# Side-chain changes in a minibinder against an Mga helix-turn-helix protein

The starting design is an 82-residue minibinder that lays its first and third helices against the Mga helix-turn-helix domain-containing protein of *Lacticaseibacillus saniviri*. All structures and binding outcomes here are computed, not measured.

Target sequence: MLFEETFLEKADLQKFQMFRILKASGTGIMTVNDLSNEMNISYQQGYNICRELLADLETMSDLPIKTIRKQLMQLRNFDISVDEYRLHLLEDAIQFQFLDYLVQGNIPSVDRFCQERFISRSTLLRKTVPLRDLLAKYHLKLSLTKAEIQGDEKQVRLFLFAFY

Starting design: ARITAAERRFSHFLYGKFNRVFRIYEEGKSGGRTELRRIRRRVKALIDELDNGHSRTGRFLRIMAIFLLGMIDDILSQIEEA

On the binder's first helix, Y15 and F18 meet target F3. On its third, F60, I63, M64, I66 and F67 cover a largely hydrophobic surface, while R56 and R59 form salt bridges with target D92 and D100. Each mutant is built on the current lead, the best binder so far, and replaces it only if predicted to bind better.

## 1. Y15L and L61Y

Against the starting design, the Y15L/L61Y mutant is predicted to bind far more weakly. Binder Y15 lies against target F3, R86 and L90, and binder L61 against target L87; the mutant has no reliable pose. Lost aromatic surface at 15 or crowding at 61 could be responsible.

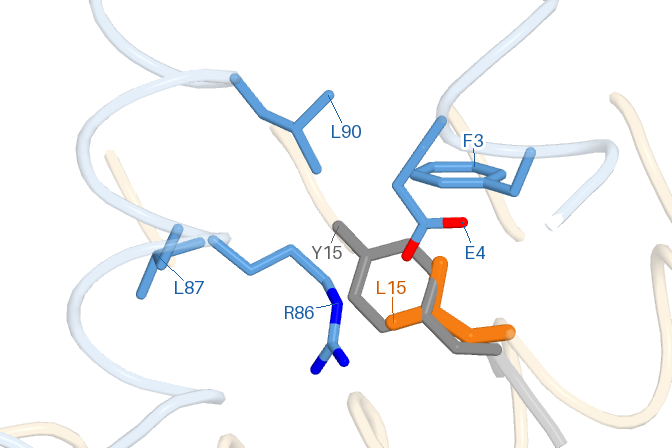
Y15L beside target F3, R86 and L90, with the old side chain gray, the new one orange and target residues blue. The close-ups each come from a single predicted structure, whose polar contacts are dashed; the description keeps to bonds found in a majority of the models.

## 2. F67V

F67V makes the binder superior to the starting design in predicted binding. The phenylalanine reaches target L99, L131, L134, L135 and F159, whereas valine only grazes L99, L134 and F159. Meanwhile, binder Y25 gains contact with target K137, and binder D74 a hydrogen bond to target H139. A smaller side chain may let the helices settle differently. This mutant becomes the current lead.

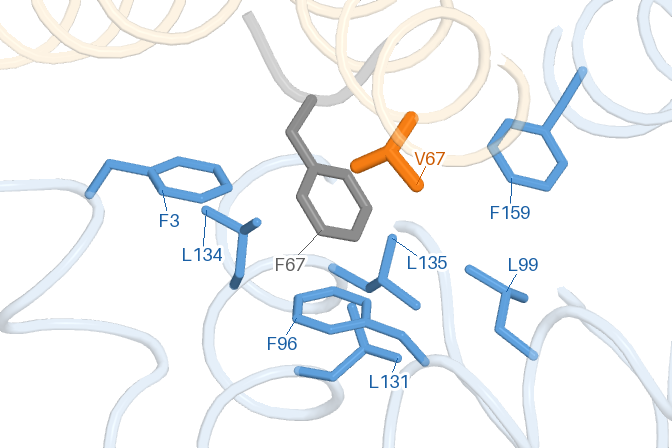
F67V among target L99, L131, L134, L135 and F159.

## 3. F18Y and L61R

For predicted binding, F18Y with L61R is very harmful. In the lead, these positions touch target F3 and L87, respectively; the mutant cannot be placed with confidence. Both changes bring polar groups to nonpolar contacts, where burial is probably costly.

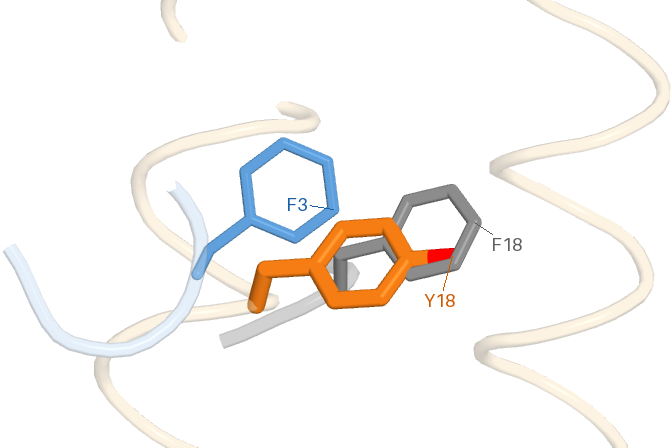
F18Y next to target F3.

## 4. Y15D and I63W

As a result of Y15D and I63W, much predicted affinity is lost. No dependable pose remains. Aspartate removes the ring lying against target F3, R86 and L90, while tryptophan may be too large for isoleucine's place beside target L99 and D100.

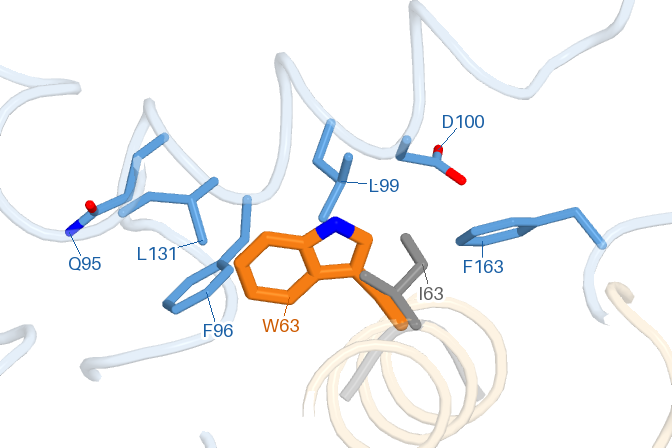
I63W overlaid on the earlier pose, near target F96, L99 and D100.

## 5. I3L

With I3L, modelled binding weakens. Either side chain in this binder loop rests against target E84 and L87, so the contacts do not explain the difference.

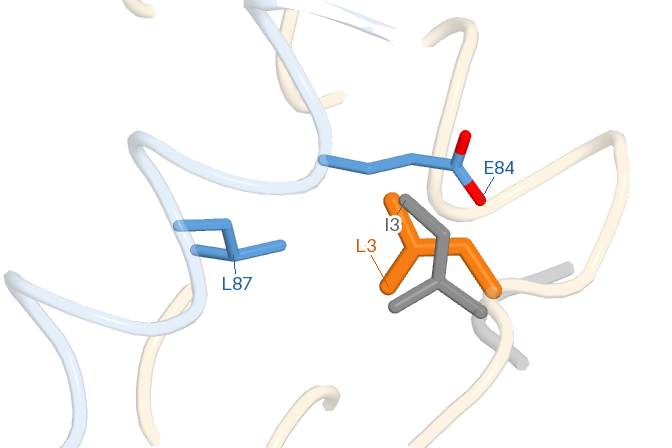
I3L beside target E84 and L87.

## 6. I66N and M71R

Compared with the current lead, the I66N/M71R mutant is expected to bind far more weakly. On the third helix, I66 meets target F159, A162 and F163, and M71 meets target L134 and Y138. The mutant finds no convincing pose, plausibly because an amide and a charge suit this hydrophobic surface poorly.

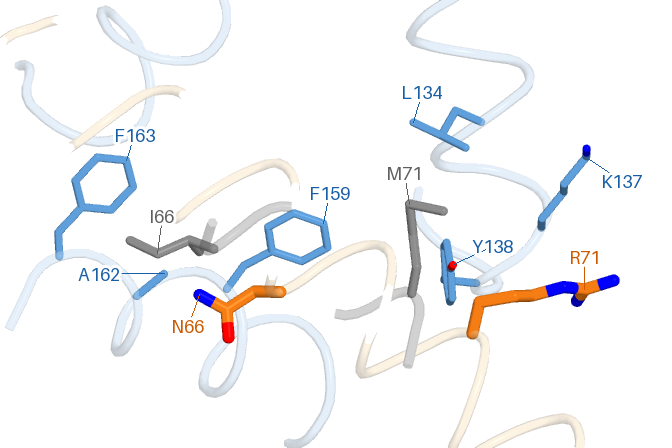
I66N and M71R with target L134, Y138, F159 and F163.

## 7. I66Y and Q78F

I66Y with Q78F leaves the binder inferior to the current lead in computed binding. Position 66 gives up target F159, A162 and F163, and position 78 its faint contact with target H139. Neither new ring engages the target steadily, suggesting that added bulk alone does not help.

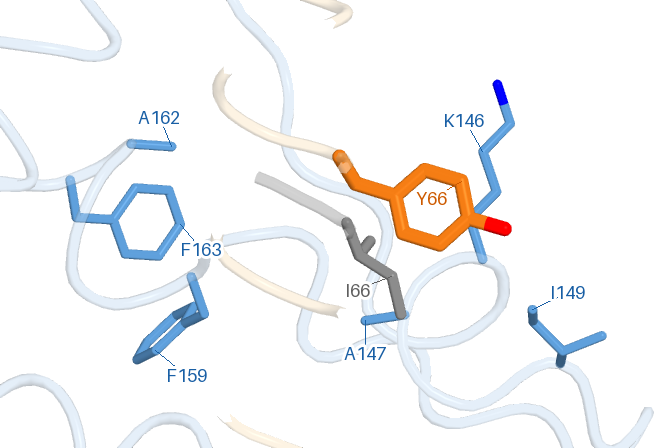
I66Y near target F159, A162 and F163.

## 8. Y25Q and I63N

For predicted binding, Y25Q with I63N is highly beneficial. Where I63 lies against target L99 and D100, asparagine hydrogen-bonds to D100, perhaps offering the carboxylate a better partner. Q25 withdraws to the fringe of target K137 and Y138, while binder R8 and H12 settle against target D83. The credit cannot be divided between the changes, and both are carried forward.

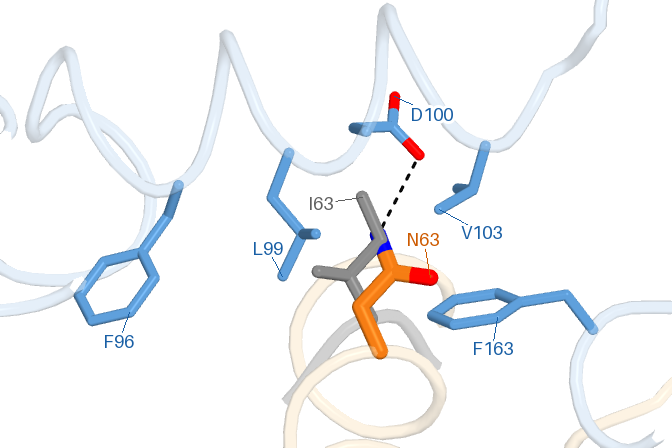
I63N beside target L99 and D100.

## 9. I3L

When I3L is made in the new lead, predicted affinity is lost. Leucine keeps target E84 and L87 and adds a backbone hydrogen bond to E84. However, binder R8 loses its hydrogen bond to target S81, and both R8 and H12 lose their packing against target D83, hinting at a shifted first helix.

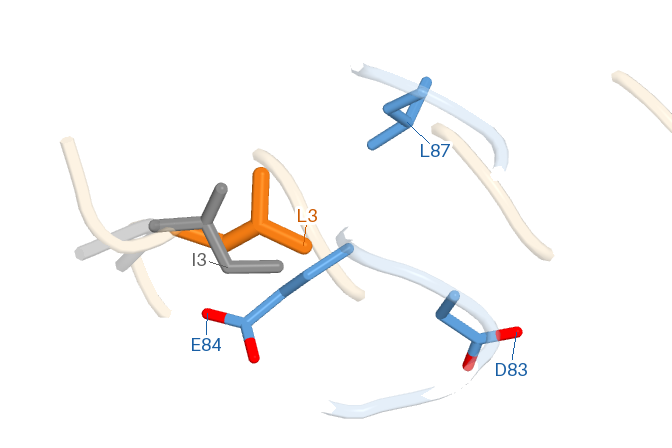
I3L with target D83, E84 and L87.

## 10. A1M and I3L

With A1M and I3L, computed binding weakens sharply. Position 1, previously without a stable contact, forms a main-chain hydrogen bond with target M60. Binder L3 again bonds to target E84, and binder R8 again loses packing against target D83. The earlier I3L mutants make leucine a suspect, but the contacts do not explain so large a loss.

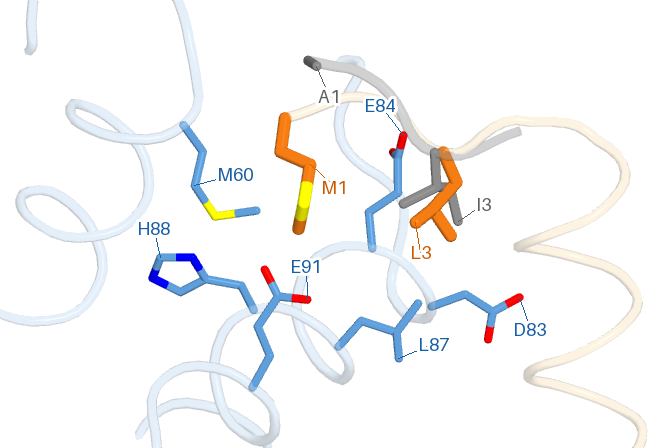
A1M and I3L near target M60, E84 and L87.

## 11. F60S and D73E

Relative to the current lead, the F60S/D73E mutant is predicted to bind far more weakly. Its pose is uncertain. Binder F60 nestles among target L87, L90, E91 and F96, whereas D73 only skims target Q155. Losing the ring is the likelier cause, although neither change is tested alone.

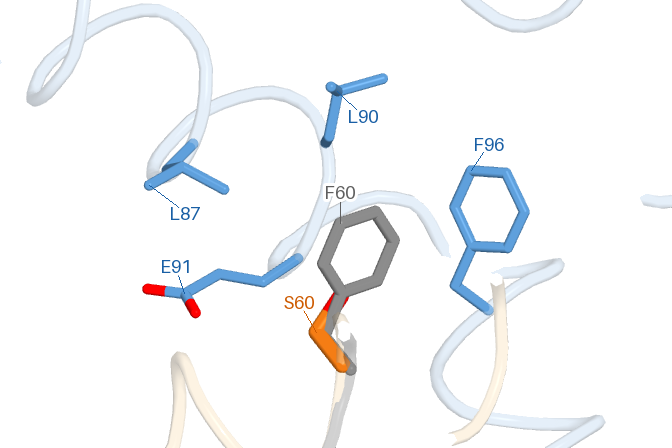
F60S overlaid on the earlier pose, among target L87, L90, E91 and F96.

## 12. R2G and L61F

R2G with L61F makes the binder far inferior to the current lead in modelled binding. No reliable pose emerges. Glycine removes salt bridges to target D79 and E84 and may loosen the loop. Binder L61 hardly reaches target L87, but a ring there could disturb the binder's own packing.

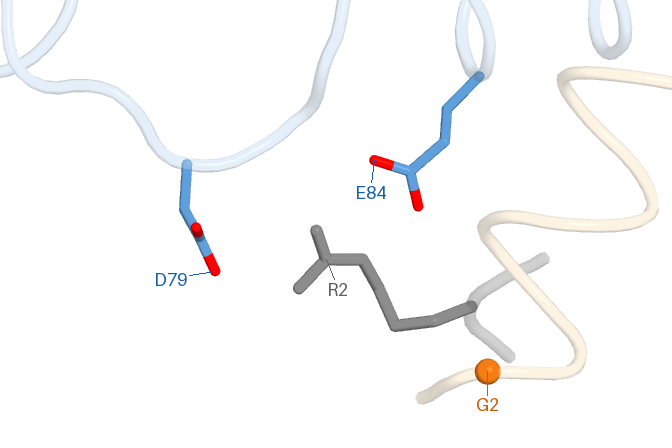
R2G overlaid on the earlier pose, beside target D79 and E84.

## 13. A1M and G70I

For predicted binding, A1M with G70I is beneficial. Binder G70 merely brushes target F159, whereas isoleucine fits against Y138, L140, Q155 and F159, apparently filling vacant space. Binder M1 only grazes target T59 and M60, so G70I is the likelier contributor, though it is not isolated. Binder N63 also trades its hydrogen bond to target D100 for contact with L99. Both changes join the lead.

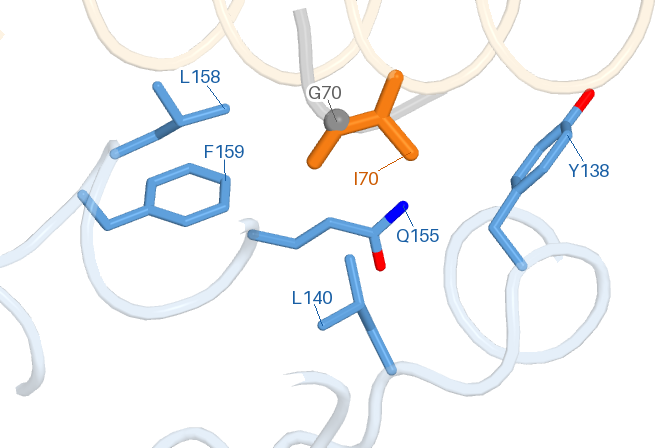
G70I among target Y138, L140, Q155 and F159.

## 14. I66Y

As a result of I66Y alone, predicted affinity is lost. Isoleucine touches target L158 and F159; tyrosine shifts to F159 and A162, and binder R62 loses its hydrogen bond to the backbone of target L158. As in mutant 7, the ring seems a poorer fit.

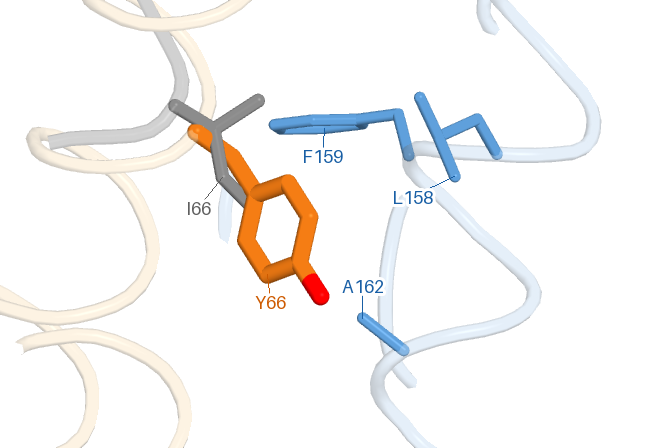
I66Y beside target L158, F159 and A162.

## 15. F22L and N63T

With F22L and N63T, modelled binding weakens greatly. Position 22 touches the target only lightly before and after, and threonine keeps target L99 while adding F163. Elsewhere, binder R59 loses packing against target D100, and binder R62 and I66 lose target L158. These indirect losses may outweigh the gains.

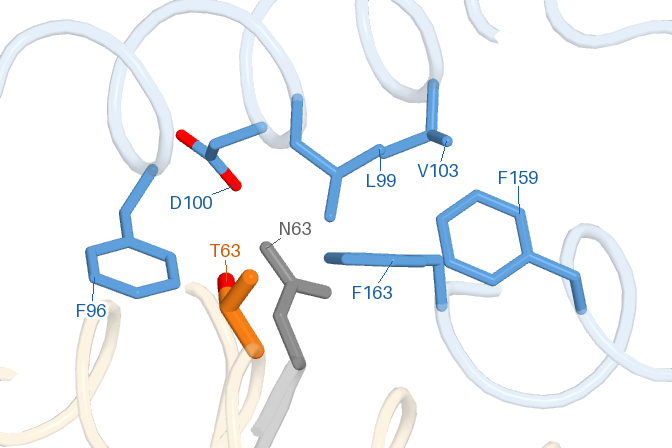
N63T near target L99, D100 and F163.

## 16. D51K

The D51K mutant and the current lead are predicted to bind about equally, so the lead stands. This second-helix position exchanges glancing contact with target A162 and F163 for equally slight contact with Y164, and is probably too peripheral for charge reversal to matter.

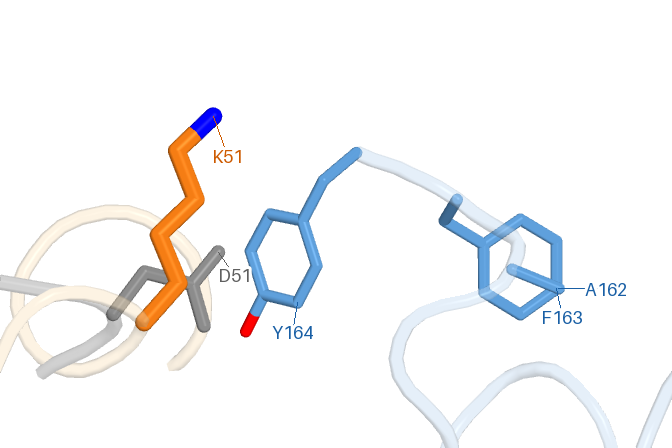
D51K near target A162, F163 and Y164.

## What the predictions favor

The best design is mutant 13, which carries A1M, Y25Q, I63N, F67V and G70I and is predicted to bind far better than the start.

Final design: MRITAAERRFSHFLYGKFNRVFRIQEEGKSGGRTELRRIRRRVKALIDELDNGHSRTGRFLRNMAIVLLIMIDDILSQIEEA

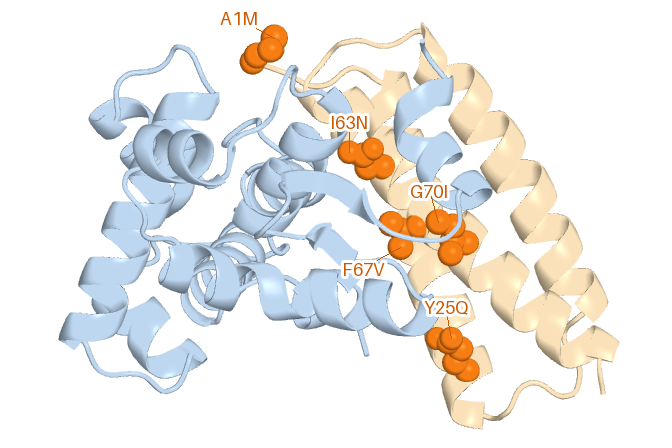
The final complex, with the target pale blue, the binder pale orange and changed side chains as orange spheres.

The predictions favor keeping the binder's aromatic Y15, F18 and F60 over the patch formed by target F3, L87, L90 and F96, although each was changed only alongside another residue. Around target F159 they favor aliphatic side chains: isoleucine at binder positions 66 and 70 and valine at 67, with M71 nearby.

Acidic target residues appear to suit polar partners, with binder R2, R56 and R59 forming salt bridges and asparagine at 63 lying near target D100. The clearest things to avoid are leucine in place of isoleucine at 3, tyrosine at 66 and phenylalanine at 67. Paired changes also argue, less directly, against replacing binder L61 or putting charges into the hydrophobic contacts.